# Mutating an antibody against a pyridoxamine 5'-phosphate oxidase family protein

The starting design was an antibody Fv directed at a pyridoxamine 5'-phosphate oxidase family protein from a Thermoleophilaceae bacterium. All structures and outcomes here were computed, not measured, and real binding may differ.

Target sequence: MAAANLAELPGWARELLERSPVGHLSYLDDRGRPRVLPVTFAVVGEDLWTAIDQKPKRKPADKIARVRYLRRRPQAALCVDHYEDDWSRLAWVQVMASVEVSEAAGGEGSSGLEALRAKYGHYVDDPPDGPFLSLRPERVLCWRASED

Starting design: VH: DVQLQESGPSLVKPSQTLSLTCSVTGDYGGNDYWSWIRKFPGNRLEYMGYVSDDGKTGYNPSLKSRISITRDTSKNQYYLDLNSVTTEDTATYYCANLQFGYWGQGTLVTVSA VL: DIVLTQSPATLSVTPGNSVSLSCRASQSIKGALHWYQQKSHESPRLLIKASSILQSGIPSRFSGSGSGTDFTLSINSVETEDFGMYFCQQFGTSLGTFGGGTKLEIK

This is the structural model for those sequences.
Amino acid sequence: MAAANLAELPGWARELLERSPVGHLSYLDDRGRPRVLPVTFAVVGEDLWTAIDQKPKRKPADKIARVRYLRRRPQAALCVDHYEDDWSRLAWVQVMASVEVSEAAGGEGSSGLEALRAKYGHYVDDPPDGPFLSLRPERVLCWRASED
Amino acid sequence: DVQLQESGPSLVKPSQTLSLTCSVTGDYGGNDYWSWIRKFPGNRLEYMGYVSDDGKTGYNPSLKSRISITRDTSKNQYYLDLNSVTTEDTATYYCANLQFGYWGQGTLVTVSA
Amino acid sequence: DIVLTQSPATLSVTPGNSVSLSCRASQSIKGALHWYQQKSHESPRLLIKASSILQSGIPSRFSGSGSGTDFTLSINSVETEDFGMYFCQQFGTSLGTFGGGTKLEIK
Repeated sequence: MAAANLAELPGWARELLERSPVGHLSYLDDRGRPRVLPVTFAVVGEDLWTAIDQKPKRKPADKIARVRYLRRRPQAALCVDHYEDDWSRLAWVQVMASVEVSEAAGGEGSSGLEALRAKYGHYVDDPPDGPFLSLRPERVLCWRASED
Repeated sequence: DVQLQESGPSLVKPSQTLSLTCSVTGDYGGNDYWSWIRKFPGNRLEYMGYVSDDGKTGYNPSLKSRISITRDTSKNQYYLDLNSVTTEDTATYYCANLQFGYWGQGTLVTVSA
Repeated sequence: DIVLTQSPATLSVTPGNSVSLSCRASQSIKGALHWYQQKSHESPRLLIKASSILQSGIPSRFSGSGSGTDFTLSINSVETEDFGMYFCQQFGTSLGTFGGGTKLEIK
């Protein structure tokens, strides 16, 4: 199934995005090569929010490079899935999105940070510092085995 | 589709321990937090405490000496023990995952002689 | 401890009118506030997450706003199924707290 935004998703696909603790974020580096990594994320209305990096790495150069890549090529994909050995229960959602990098979590940006804190208990007292990515979906694909 | 169900006695005598079980179905797993909340006569809600899937707990200070929340993740069950109850512990008890807004149906527990 | 004060305690309204319910925190919780509805003999239902995020399946006549210490739940054009208890709940700390509730009743 294909949709233009999160509001057009079937309920099961929206729930998969809401509940899944890990998404796999993909983007291009400065040579146009694909990168992919696991991220925490939260749904905020029609957008998805994630922090670029968080402790324990403590490597500012990694954050700087990722910010540079995404500012130069502000397109990303987020894949979220459910896997188990009963393959009749497999499912995934793939969100292709434009990306905005945000330095500040205050003001209006507090919705993204607060959504992350609501989803991840570890963030209540030790929130990510930022920068943050706001993903605006442009195309969403979803599939589950129970439907074909 | 996550479902929560409380079970346990509906009547407990003063000075006894109130023991309740929360059974969770449809859980995919994760780093979730499972809470116990109670509603008194008069519609006041009180947050009692939580246990996380990785075993961390937190308890309301007003209950700290009397409360224990434990888990058996192999059964997807979470347990509330409240010691030394009085009639003021009469309430409807809920288990919940407040991260995602899932609540059980609630179970009324009456404490009386 | 973060204390949440909800006002008014009871609000009588004729269906079709709009209302606002207040929740005030004893200290800043930024946007870390949820709104719940509880009808008679039902479990609480999450309406608004993190001050302003309307939950899937909740009618668009519900909205939330506020940050810091002052929060508002608004219901535009109240319908008969909307009456019941409304609670705010903070998650600015790992131990949540609930407000005392507002009873919305039909006039």

HC and LC denote the antibody's heavy and light chains, each numbered sequentially along the sequence shown.

The antibody sat mainly across two helical stretches of the target. On the first, target Arg19 formed salt bridges with HC Asp27 and Asp32, while HC Val2, Phe100 and Tyr102 gathered around it. On the second, LC Phe91 lay against target Arg117 and Ala118, the LC Gly92 backbone hydrogen-bonded to that arginine, and HC Gln99 bonded to the backbone of target Lys119. Each trial was built on and compared with the best design so far, called the template.

1. HC Phe100His was predicted to impair binding severely. In CDR-H3, the phenylalanine had rested against target Glu18, Arg19 and Lys119, spanning both helices. The mutant could not be placed reliably, perhaps because a smaller, more polar ring covers the hydrocarbon stems of those side chains poorly.

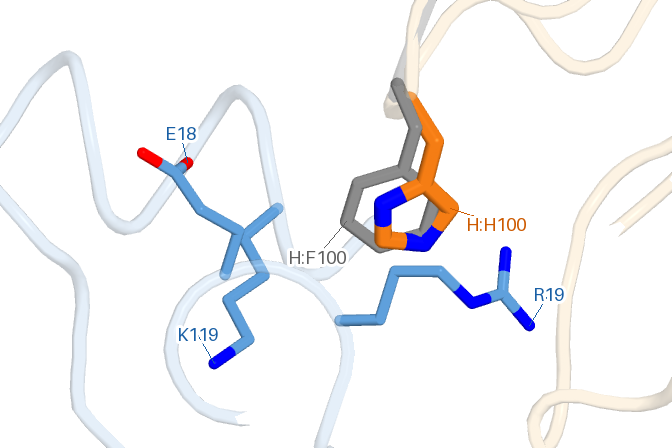
HC Phe100His overlaid on the template's pose, with the old side chain gray, the new one orange, and target Glu18, Arg19 and Lys119 blue. Here and below, any dashes link polar atoms that lie close in one sampled model; the description keeps to bonds found in a majority of the models.

2. With LC Lys49His, the modelled interface deteriorated sharply. This framework lysine had leaned on target Ala118, and no dependable binding position emerged without it. Histidine, shorter and mostly uncharged, may have lacked the necessary reach or charge.

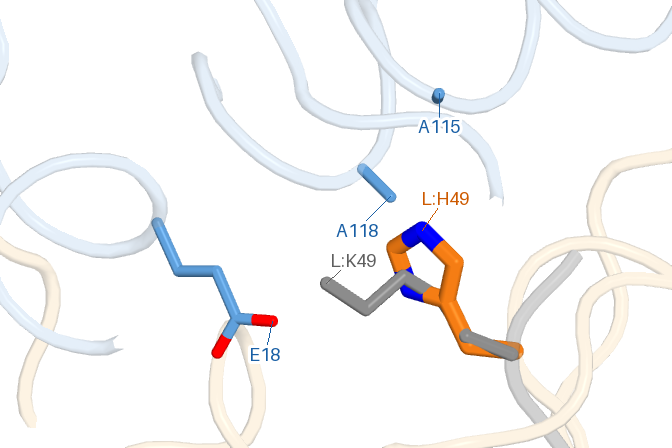
LC Lys49His with target Glu18, Ala115 and Ala118.

3. HC Gly29Trp made the modelled interaction stronger and entered the template. Glycine had made no lasting contact from CDR-H1, whereas tryptophan lay across target Arg19 and the following loop residues, Ser20 and Pro21. The surface covered by its broad ring probably outweighed HC Val2 losing touch with target Arg19.

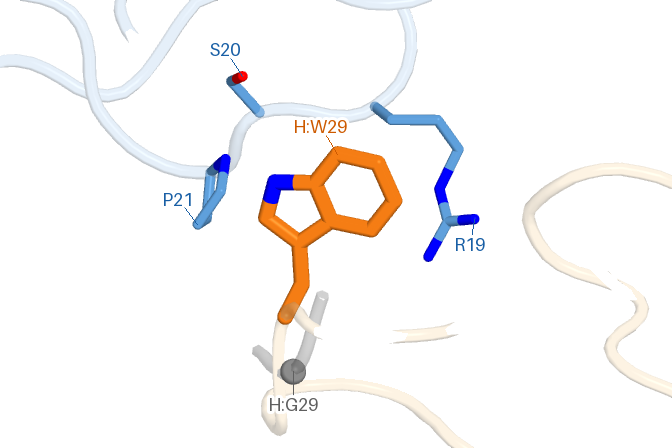
HC Gly29Trp with target Arg19, Ser20 and Pro21.

4. The modelled interaction got weaker with HC Tyr33Glu + HC Phe100His. Tyrosine had rested on target Gly121, which glutamate only grazed. Histidine stayed against target Arg19 and added a hydrogen bond to it, but gave up phenylalanine's contact with target Lys119. Both mutations thinned the packing in the same region, so either could have contributed.

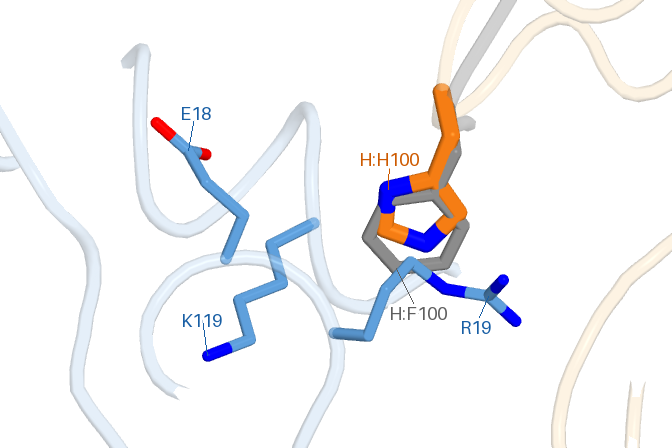
HC Phe100His with target Glu18, Arg19 and Lys119.

5. HC Asp32Gln + HC Phe100Asn was predicted to impair binding greatly. The pair removed a charge that had paired with target Arg19 and the ring that had linked it to target Lys119. The antibody's placement became uncertain, suggesting that neutral amides could not fill one or both roles.

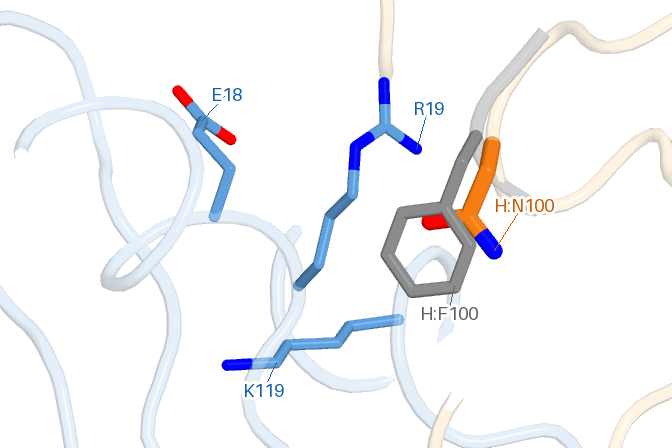
HC Phe100Asn with target Glu18, Arg19 and Lys119.

6. With HC Tyr33Glu alone, the modelled interface deteriorated. The CDR-H1 tyrosine's packing against target Gly121 disappeared, and glutamate found no consistent partner. Glycine leaves the backbone exposed, a surface that plausibly suited a flat ring better than a carboxylate.

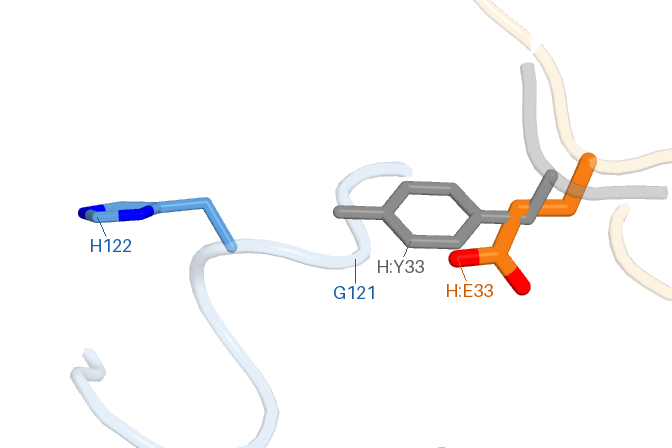
HC Tyr33Glu with target Gly121 and His122.

7. HC Tyr33Glu + LC Ser51Thr + LC Gly96Lys was predicted to improve binding, and all three were carried forward. The glutamate merely brushed target Gly121, and neither LC position, in CDR-L2 and CDR-L3 respectively, touched the target steadily before or after. Since the HC mutation had been harmful alone, one or both LC mutations presumably compensated, but the contacts did not show how.

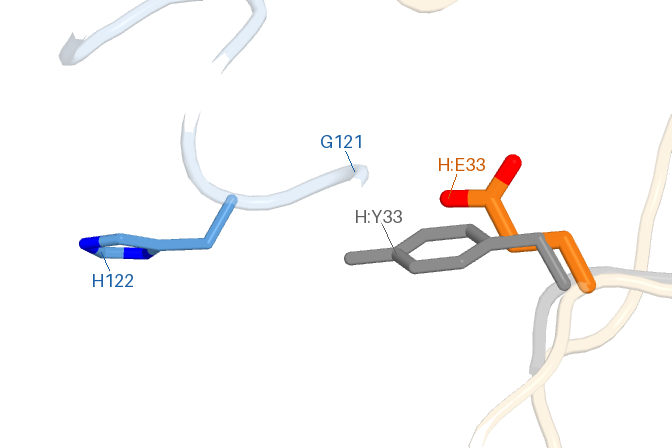
HC Tyr33Glu shown beside target Gly121 and His122.

8. HC Phe100Ile + LC Gly31Leu + LC Phe91Leu left the modelled interaction far weaker, with no trustworthy pose. The HC ring had covered target Arg19 and Lys119, and the LC ring target Arg117 and Ala118. Aliphatic replacements kept the hydrophobicity but lacked the flat faces, while leucine may have crowded the spot where LC Gly31 had skimmed target Glu114. These effects could not be separated.

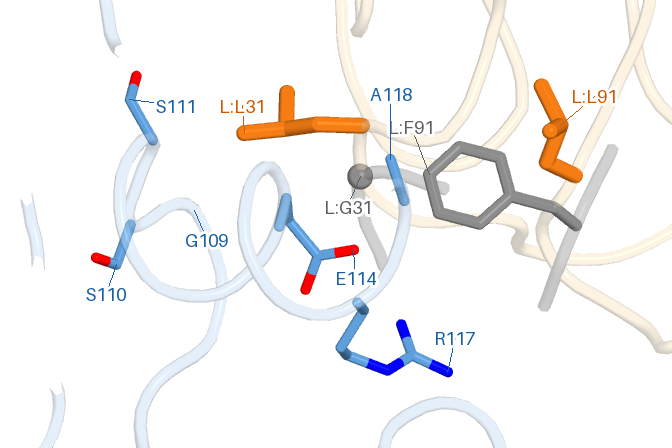
LC Phe91Leu and LC Gly31Leu with target residues including Glu114, Arg117 and Ala118.

9. The modelled interface deteriorated badly with HC Gln99Asn + HC Tyr102Gln + LC Lys30Arg. The shorter HC Asn99 lost the hydrogen bond to the target Lys119 backbone, and HC Gln102 traded packing on target Arg19 for a hydrogen bond. LC Arg30 turned a faint contact with target Glu114 into a salt bridge, but brought positive charge near target Arg117, which lost its bond to LC Gly92. Although LC Ile53 also picked up target Ala115, the broken bonds and repulsion apparently counted for more.

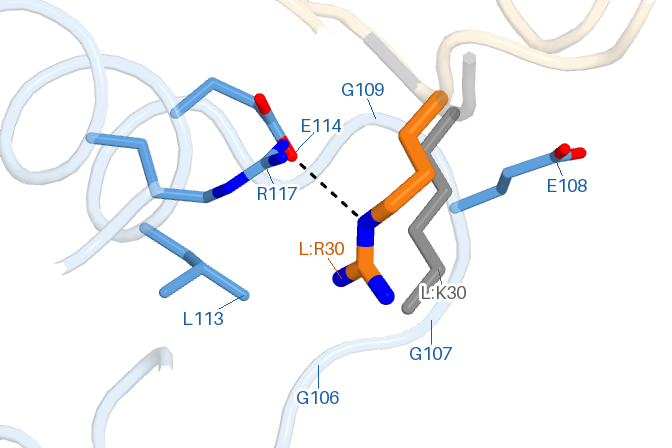
LC Lys30Arg with target residues including Glu108, Glu114 and Arg117.

10. HC Asp32Glu + HC Phe100Gln + LC Gly92Tyr was predicted to impair binding heavily, and the complex had no well-defined arrangement. The mutations lengthened an acid paired with target Arg19, removed the ring beside it, and added bulk where the LC backbone had bonded to target Arg117. Any of these might have spoiled the fit.

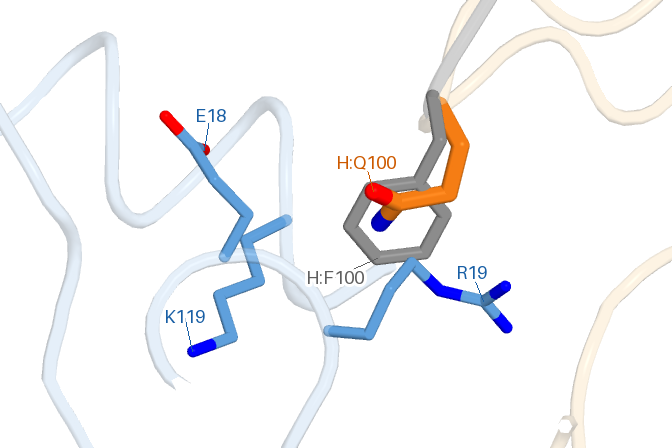
HC Phe100Gln overlaid on the template's pose, with target Glu18, Arg19 and Lys119.

11. After HC Tyr28His + LC Ala32Tyr, the modelled interaction got much weaker. HC Tyr28 had lain against His82 on a target strand, and LC Ala32 had lightly touched target Glu114 and Arg117. Reduced packing or crowding at the helix could have been responsible, though the mutant's position was too uncertain to tell.

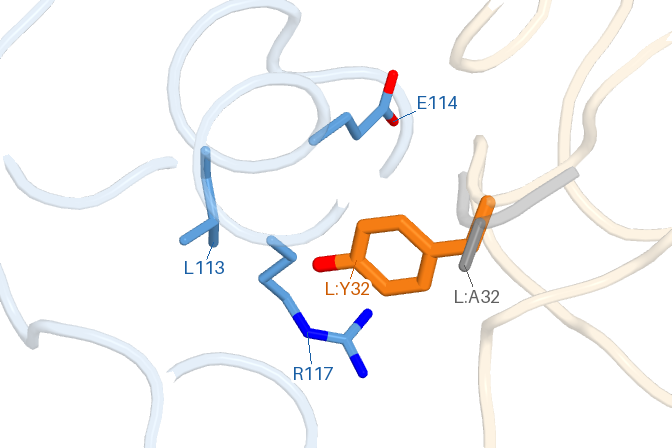
LC Ala32Tyr with target Leu113, Glu114 and Arg117.

12. LC Ser28Val left predicted binding essentially unchanged and was not kept. Neither residue engaged the target consistently from this CDR-L1 position. Elsewhere, HC Tyr28 gained a hydrogen bond to target Arg89, with no evident net benefit.

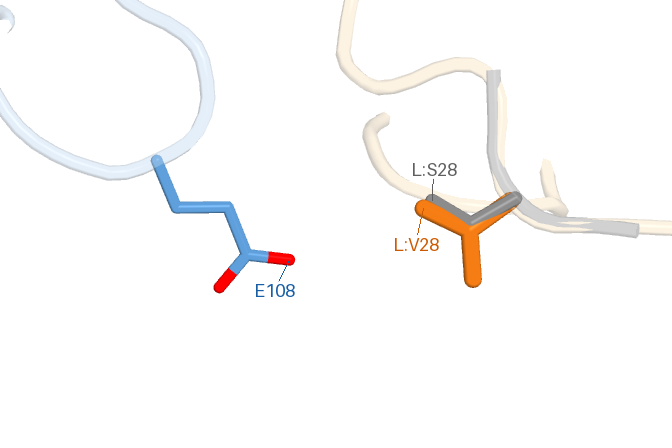
LC Ser28Val with target Glu108.

13. LC His34Asp made the modelled interface deteriorate steeply. The histidine had only grazed target Ala118, and aspartate made no steady contact. However, LC Lys49 lost the salt bridge it had by then formed with target Glu18, and LC Ile53 left target Val44. The added negative charge may have disturbed these other LC residues.

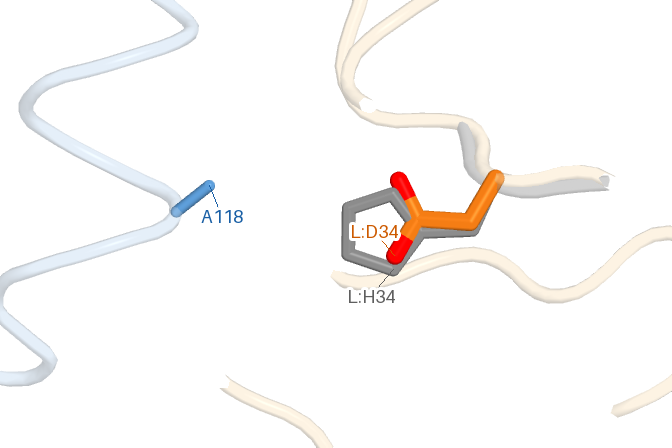
LC His34Asp with target Ala118.

14. With HC Asp27Gln + HC Tyr102Asn, the modelled interface improved, and this became the template. HC Gln27 gave up the salt bridge to target Arg19, while HC Asn102 replaced tyrosine's packing on that arginine with a hydrogen bond. HC Val2 regained its contact with the same residue, and HC Asn31 settled against target Pro21. The pair may have allowed a closer fit, although neither mutation was tested alone.

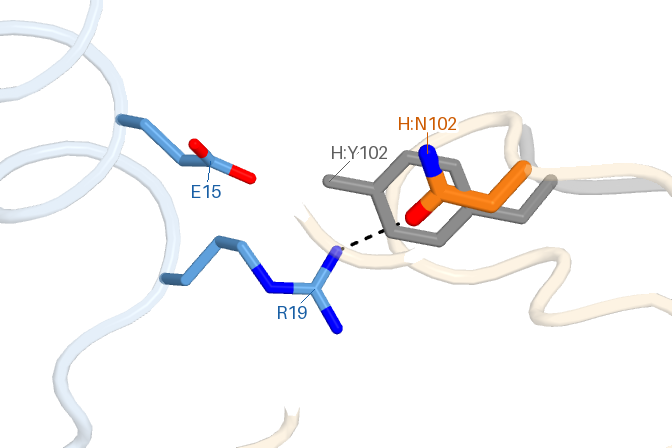
HC Tyr102Asn with target Glu15 and Arg19.

15. HC Trp29Asp + HC Phe100Gln + LC Ser94Tyr was predicted to impair binding drastically, yielding no credible placement. The tryptophan had covered target Leu16, Arg19, Ser20 and Pro21, and the phenylalanine target Arg19 and Lys119, whereas the serine had scarcely reached target Val124. Losing both rings seemed the likeliest cause.

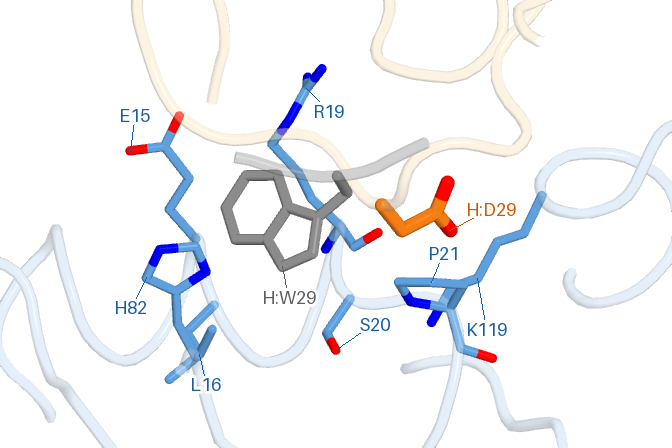
HC Trp29Asp overlaid on the template's pose, with target residues including Leu16, Arg19, Ser20 and Pro21.

The best design came from trial 14, with a modelled interaction far stronger than at the start. It carried HC Asp27Gln + Gly29Trp + Tyr33Glu + Tyr102Asn and LC Ser51Thr + Gly96Lys, and its interface was predicted with confidence.

Final design: VH: DVQLQESGPSLVKPSQTLSLTCSVTGQYWGNDEWSWIRKFPGNRLEYMGYVSDDGKTGYNPSLKSRISITRDTSKNQYYLDLNSVTTEDTATYYCANLQFGNWGQGTLVTVSA VL: DIVLTQSPATLSVTPGNSVSLSCRASQSIKGALHWYQQKSHESPRLLIKATSILQSGIPSRFSGSGSGTDFTLSINSVETEDFGMYFCQQFGTSLKTFGGGTKLEIK

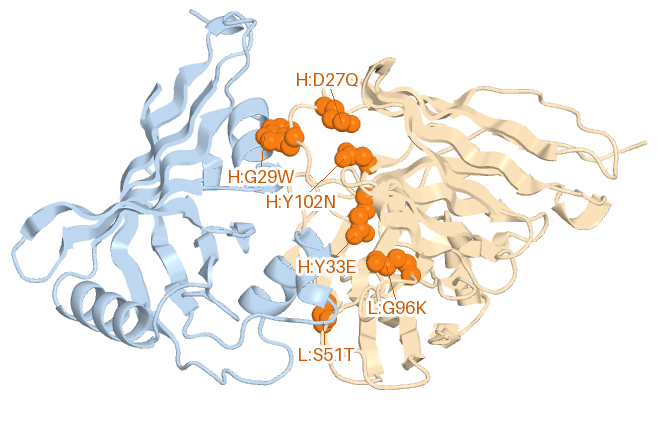
The final complex, with the target pale blue, the antibody pale orange and the side chains that differ from the start as orange spheres.

The predictions favored a binder that surrounded target Arg19 with complementary chemistry: a broad aromatic ring at HC 29, aspartate at HC 32, and phenylalanine at HC 100 reaching across to target Lys119. A small hydrogen-bonding amide suited HC 102 when paired with glutamine at HC 27. Along the other helix, they favored keeping the HC Gln99 side chain, the LC Phe91 ring and the LC Gly92 backbone bond, supported by positive LC Lys49 at target Glu18, hydrophobic LC Ile53 at target Val44 and aromatic HC Tyr28 at target His82 and Arg89.

They disfavored every variant that replaced HC Phe100, as well as histidine at LC 49 and aspartate at LC 34. Less certainly, because those mutations came in groups, they also argued against bulk at LC 31, 32 and 92, and against an arginine close to target Arg117.